# Side-chain swaps in an antibody Fv against an ABM domain protein

The starting design is an antibody Fv modelled against an ABM domain-containing protein from Pseudomonadota. All structures and binding effects are computed predictions, with no experimental measurements behind them.

Target: MPKLAIIATIDVAPGTRDKVLPLLMAHRTRSLKDEPGTLEFNVLVPRDDAAKLLLHEVYQDEAAFEAHRNAPSIAQFRKESAEFGVKVAGTWCTPAE

Starting design: VH: QVQLVQSGAEVKKPGSSVKVSCKASGYTFTSYTMHWVRQAPGQGLEWMGWINPGNGNAQYNEKFKGRVTITADKSTSTAYMELSSLRSEDTAVYYCARSERGLLYWGQGTTVTVSS VL: DIQMTQSPSSLSASVGDRVTITCKASQNIDNELAWYQQKPGKAPKSLISSASTLQSGVPSRFSGSGSGTDFTLTISSLQPEDFATYFCQQDYQIPYTFGQGTKVEIK

This is the structural model for those sequences.
Amino acid sequence: MPKLAIIATIDVAPGTRDKVLPLLMAHRTRSLKDEPGTLEFNVLVPRDDAAKLLLHEVYQDEAAFEAHRNAPSIAQFRKESAEFGVKVAGTWCTPAE
Amino acid sequence: QVQLVQSGAEVKKPGSSVKVSCKASGYTFTSYTMHWVRQAPGQGLEWMGWINPGNGNAQYNEKFKGRVTITADKSTSTAYMELSSLRSEDTAVYYCARSERGLLYWGQGTTVTVSS
Amino acid sequence: DIQMTQSPSSLSASVGDRVTITCKASQNIDNELAWYQQKPGKAPKSLISSASTLQSGVPSRFSGSGSGTDFTLTISSLQPEDFATYFCQQDYQIPYTFGQGTKVEIK
Repeated sequence: MPKLAIIATIDVAPGTRDKVLPLLMAHRTRSLKDEPGTLEFNVLVPRDDAAKLLLHEVYQDEAAFEAHRNAPSIAQFRKESAEFGVKVAGTWCTPAE
Repeated sequence: QVQLVQSGAEVKKPGSSVKVSCKASGYTFTSYTMHWVRQAPGQGLEWMGWINPGNGNAQYNEKFKGRVTITADKSTSTAYMELSSLRSEDTAVYYCARSERGLLYWGQGTTVTVSS
Repeated sequence: DIQMTQSPSSLSASVGDRVTITCKASQNIDNELAWYQQKPGKAPKSLISSASTLQSGVPSRFSGSGSGTDFTLTISSLQPEDFATYFCQQDYQIPYTFGQGTKVEIK
């Protein structure tokens, strides 16, 4: 029943954020369209760190997040962004009510 | 509290099948993936596959392709793993494990012995 | 498949020693690595998720670090109950895979 939220930090190689961002936005679009349990997917651009992107994601449950992690869209993003040194670290959260 | 209780030990002949059960309690069964992992005597851990009990979708380690079937019964909160065409190298302890926050929380294990 | 290589495969140590176990992934797995402890005849017990997040009830002498391909489990002051086999596991992509284990023995 409780939804799962992920706050993720994406590190990119210096000077590559403008190349990663469109790929990430396409991934967002595919995930929201194709994955019923992916409820929210917000991409945030830090004003003071040009080598980072932030994500706020909301999933129906833990199983939905596991499905997202193994879906075609994230596989495509990983392939497309591989040359830009993308590294992701996530924090698992329960949305406060 | 979360519990995963597995069926008892089995002794099987080569060429037969085994079906191990895993009864879950203390959490919403359909909200977490259920994994199956085995460990041969004196060996490491080997992931066999997982199921989303909410929709019945399962995925498998290609190593076991065609021999393993993972299912779930929502009405009894029970997951099952069936391994067919058993060989002596399938002798192992078989664990179910619920995934949460990138971690597996394990049942007590079921020993399956395959001998002629 | 992503290969997880642990080192050392075994080590001998005394109570109070600092123990370090490494785990290397054959490709980037971000921080999606877990550590487990297993005693003979028992199911594995979860210690650390997401490379460095200590699980509730796990003593603070355990810590994890690393990202990308290189990860470390550290026990700052080994206790008698810590003699066990330790496994790393990646949960980045299926098939999920484990290291071969590191057996920590009494010297």

Binder residues are marked HC (heavy chain) or LC (light chain) and numbered sequentially along each chain. Unmarked residues belong to the target.

The HC loops sit against D61 and the helical residues E62, A63 and E66. The LC loops meet E66, R69, N70 and R78 in helices, and the strand from K87 to A89. The starting design is the current lead at the outset.

## LC N31->L

LC N31, in CDR-L1, rests against A89. With leucine there, binding holds steady, per the model. Leucine keeps that contact, and HC T28 gains one with M1. The position seems not to need an amide, and the swap is set aside.

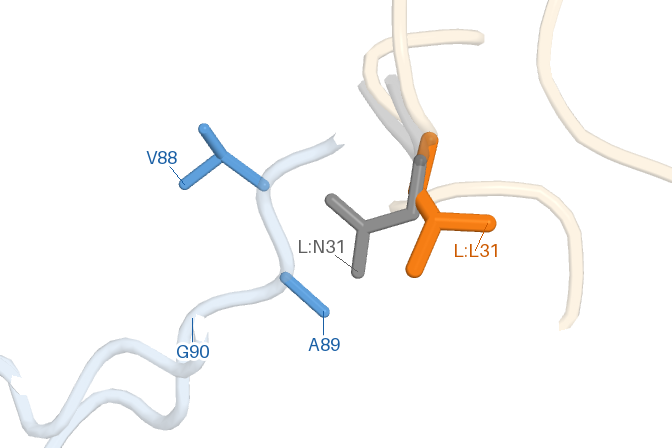
LC N31->L beside V88, A89 and G90, with the old side chain gray, the new one orange and target residues blue. Only one of the repeated predictions is pictured each time, with dashes for its possible hydrogen bonds; the description keeps to bonds found in a majority of the models.

## HC T33->E / LC Y92->D

HC T33 lies against A63 and E66, while LC Y92 packs against R78 and hydrogen-bonds to it. With these swaps, predicted affinity falls sharply. No reliable pose emerges. A carboxylate near E66 and the loss of the ring at R78 are both plausible, unseparated causes.

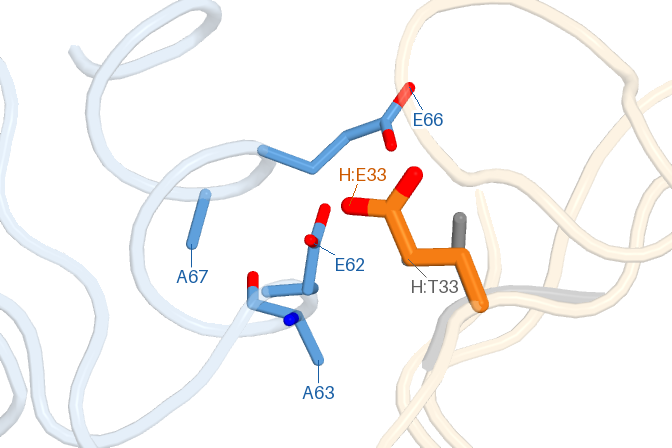
HC T33->E overlaid on the earlier pose, with E62, A63, E66 and A67.

## HC Y32->W / LC Y96->R

HC Y32 contacts E62. LC Y96 lies against E66 and hydrogen-bonds to E66 and N70. The pair leaves predicted binding about level and is not kept.

Tryptophan still contacts E62. Arginine forms a salt bridge with E66 and a hydrogen bond to N70, but approaches the like-charged R69. HC S31 loses its backbone bond to E62, while HC T28 reaches M1. Gains and losses may cancel.

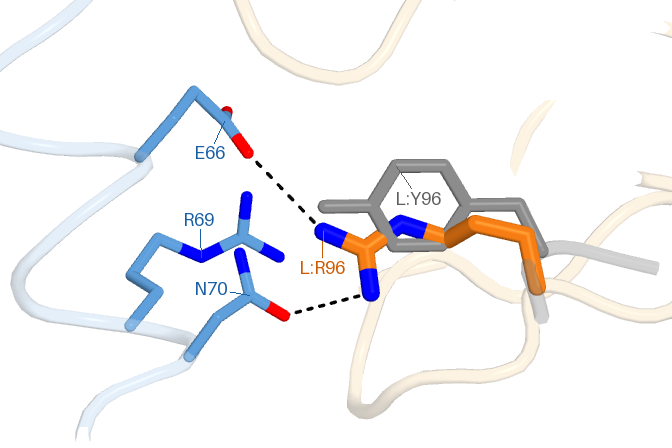
LC Y96->R with E66, R69 and N70.

## HC G54->R

HC G54, in CDR-H2, has no stable target contact. The arginine candidate is predicted to bind tighter and becomes the current lead. The new side chain lies against Q60 and forms a salt bridge with D61. Its length and positive charge probably let it engage an acidic loop that glycine cannot reach.

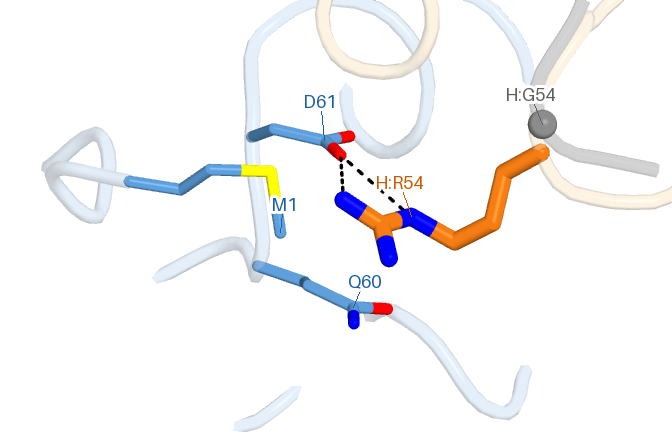
HC G54->R with M1, Q60 and D61.

## HC S99->V

HC S99, in CDR-H3, only grazes E66. Valine leaves modelled binding unchanged and is not kept. It packs against E66, and LC E32 gains a salt bridge with R78. Possibly offsetting this, HC R54 loses Q60, HC R101 loses its backbone bond to E62, and LC I94 stops packing against N70.

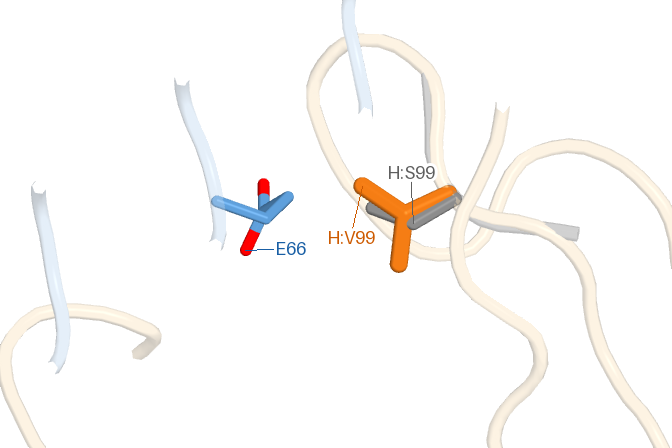
HC S99->V beside E66.

## LC Y96->F

This swap removes only the hydroxyl through which LC Y96 bonds to E66 and N70. Predicted affinity falls steeply, and the model finds no dependable pose. The ring alone appears insufficient against these polar partners.

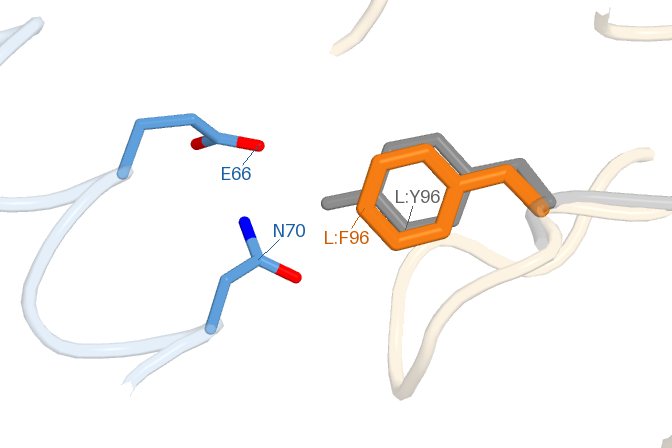
LC Y96->F with E66 and N70.

## HC G102->F

HC G102, in CDR-H3, brushes the target's W92. Phenylalanine pushes predicted binding downward. The ring finds no lasting contact, HC R54 loses Q60, and LC I94 loses its packing and backbone bond with N70. The added bulk may shift how the Fv sits.

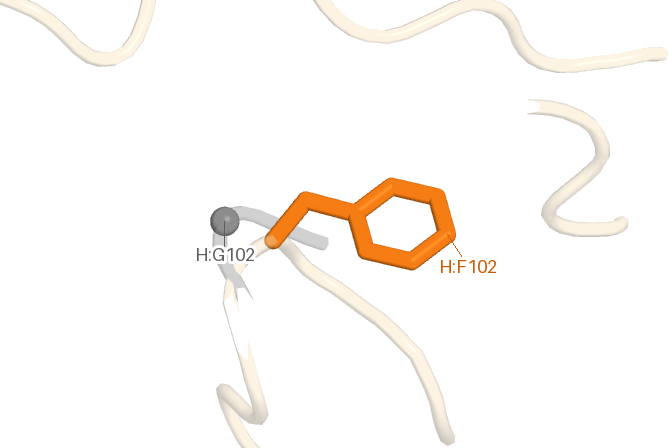
HC G102->F, with no target residue near enough to draw.

## LC Y96->L

Leucine replaces the tyrosine that bridges E66 and N70. This candidate is predicted to bind more weakly than the current lead. Leucine holds no steady contact, consistent with a shorter side chain that cannot hydrogen-bond.

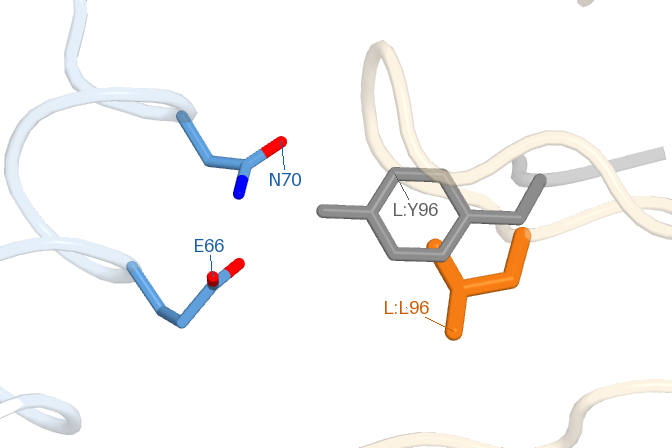
LC Y96->L with E66 and N70.

## HC S99->T / LC Y96->F

Both old residues meet E66, HC S99 lightly and LC Y96 through packing and a hydrogen bond. Binding drops heavily, per the model, and no trustworthy pose results. LC Y96->F does this alone, so threonine offers no evident rescue and its own effect is unknown.

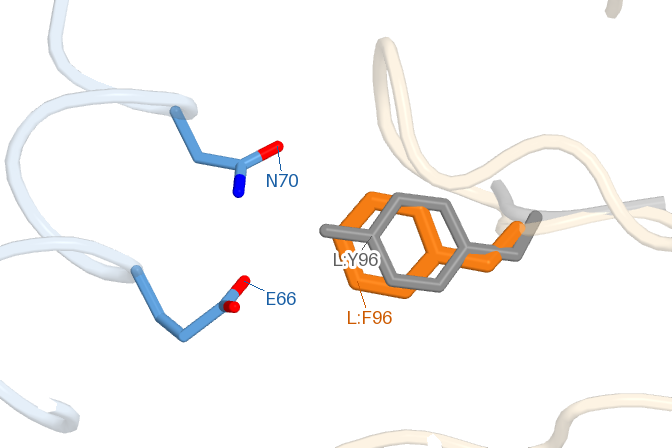
The LC Y96->F swap of the pair, with E66 and N70.

## LC Y96->E

Glutamate takes the place of the tyrosine bonded to E66 and N70. Expected affinity falls far below that of the current lead, and the pose is uncertain. The carboxylate probably repels E66 and cannot donate the hydrogen bond that tyrosine supplies.

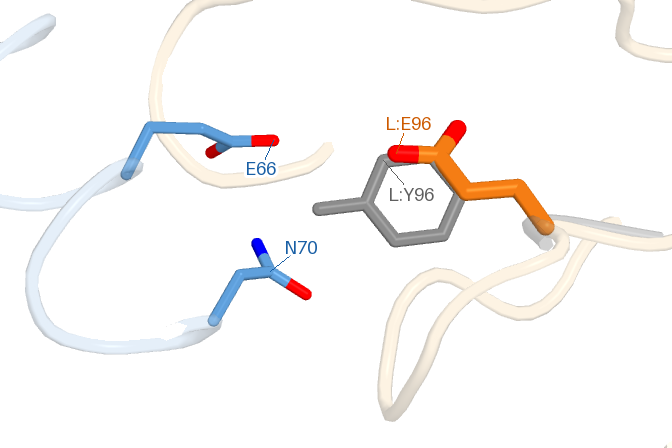
LC Y96->E overlaid on the earlier pose, with E66 and N70.

## LC Y96->M

Methionine puts a flexible chain where tyrosine engages E66 and N70. The swap lowers predicted binding. Methionine only skims E66 and, like leucine, has no donor group. The contacts do not explain why both fare less badly than phenylalanine.

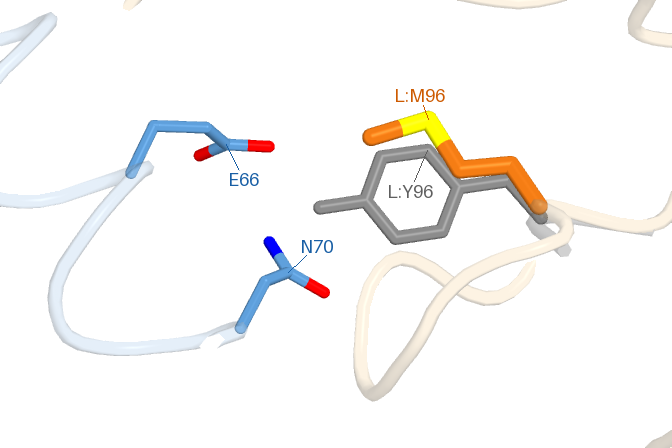
LC Y96->M with E66 and N70.

## HC S31->K

HC S31, in CDR-H1, contacts D61 and forms backbone hydrogen bonds with E62 and A63. The lysine candidate and the current lead are predicted to bind about equally, so the lead stands. Lysine retains these contacts, packs against M1 and bonds to its backbone. The chain terminus may be too mobile to reward the additions.

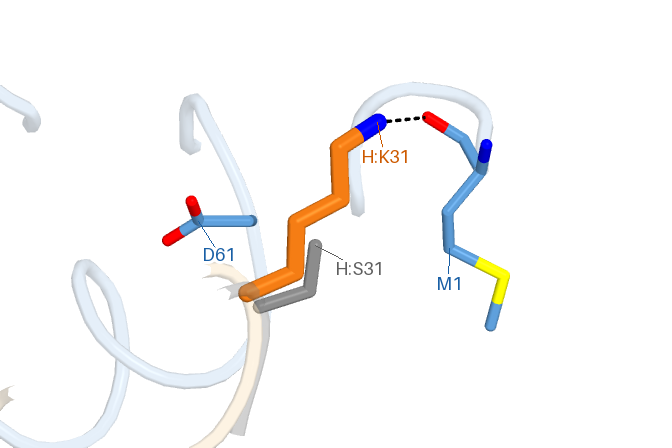
HC S31->K with M1 and D61.

## HC S99->E

Glutamate replaces the serine at the edge of E66. Binding drops severely, per the model, with no credible pose. Since valine is tolerated here, the likely problem is a longer, negative side chain beside E66.

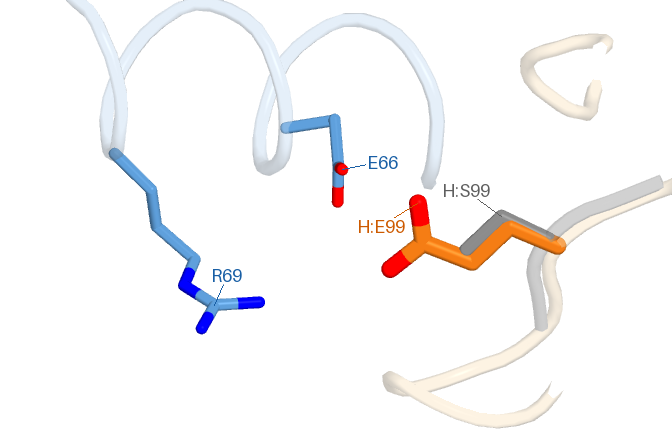
HC S99->E overlaid on the earlier pose, with E66 and R69.

## LC N31->R / LC D91->F

In the current lead, LC N31 lightly touches V88 and A89. LC D91 engages R69 through a salt bridge and a backbone hydrogen bond. With both swaps, predicted affinity rises, and this candidate becomes the current lead.

Arginine remains marginal at V88 and A89. Phenylalanine keeps the backbone bond but gives up the salt bridge. The contacts do not explain the gain, and neither swap can be credited alone. Together they make the binder less negative, which might suit this partly acidic site.

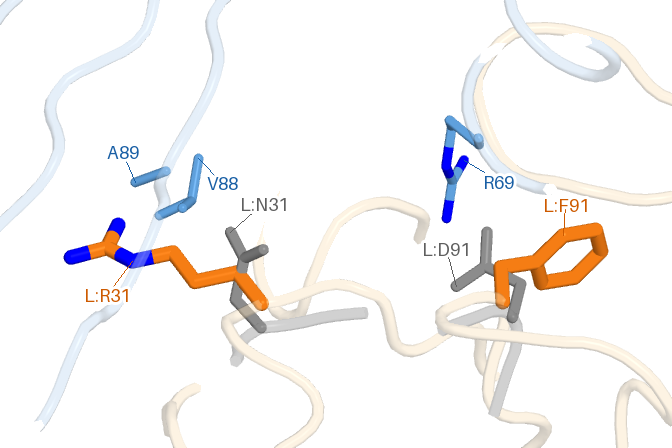
LC D91->F and LC N31->R with R69, V88 and A89.

## LC Y92->W

LC Y92, in CDR-L3, packs against R78 and bonds to it through both side chain and backbone. Tryptophan pushes predicted binding far downward. It loses R78, making only a backbone bond to R69, and LC D30 loses its hold on K87 and V88. The larger ring, lacking a hydroxyl, probably fits poorly and displaces the neighbouring loop.

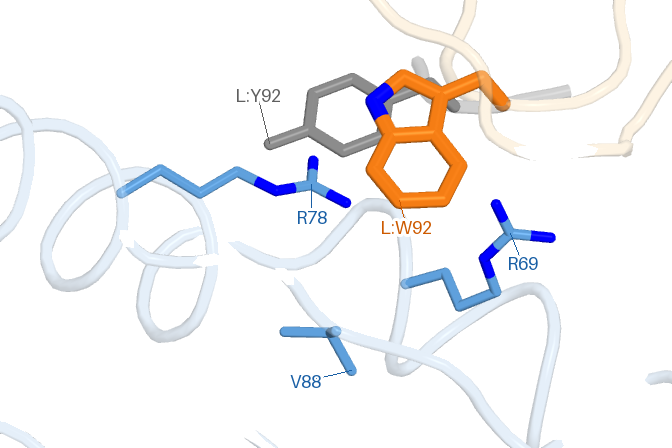
LC Y92->W with R69, R78 and V88.

## LC N28->I / LC I94->K

LC N28 grazes V86 and K87, and LC I94 rests on N70. This candidate is predicted to bind more weakly than the current lead. The new isoleucine has no stable contact and lysine scarcely reaches N70, although HC W50 now packs there. Looser contact at either position could be responsible.

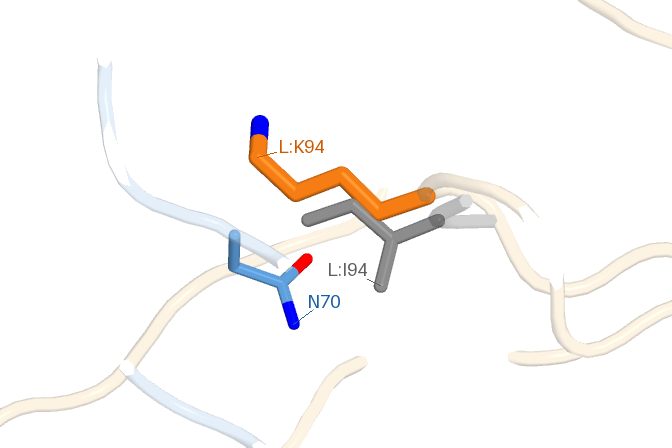
LC I94->K beside N70.

## The resulting design

The best design carries HC G54->R / LC N31->R / LC D91->F. It is predicted to bind far better than the start, with moderate confidence in the interface. In its model, HC R54 still contacts Q60, but the salt bridge with D61 is absent.

Final design: VH: QVQLVQSGAEVKKPGSSVKVSCKASGYTFTSYTMHWVRQAPGQGLEWMGWINPRNGNAQYNEKFKGRVTITADKSTSTAYMELSSLRSEDTAVYYCARSERGLLYWGQGTTVTVSS VL: DIQMTQSPSSLSASVGDRVTITCKASQNIDRELAWYQQKPGKAPKSLISSASTLQSGVPSRFSGSGSGTDFTLTISSLQPEDFATYFCQQFYQIPYTFGQGTKVEIK

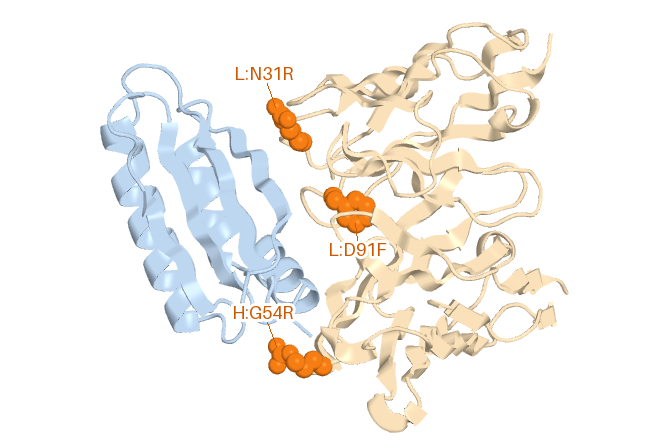
The whole final complex, with the target pale blue, the binder pale orange and the changed side chains as orange spheres.

## What the target wants

The predictions favor tyrosine at two CDR-L3 positions: LC 92 against R78, and LC 96 as a hydrogen-bond donor to E66 and N70. Arginine, also a donor, is tolerated at LC 96 alongside HC Y32->W. The predictions also favor a long, basic side chain at HC 54 near Q60 and D61, and the pairing of LC R31 with LC F91.

Supporting contacts come from HC T33 and HC W50 at E66, LC E32 at R69, LC D30 at K87 and V88, and the HC 31 backbone at E62 and A63. HC 31 accepts serine or lysine.

The predictions disfavor acidic side chains near E66, nonpolar replacements at LC 96, tryptophan at LC 92 and a bulky ring at HC 102.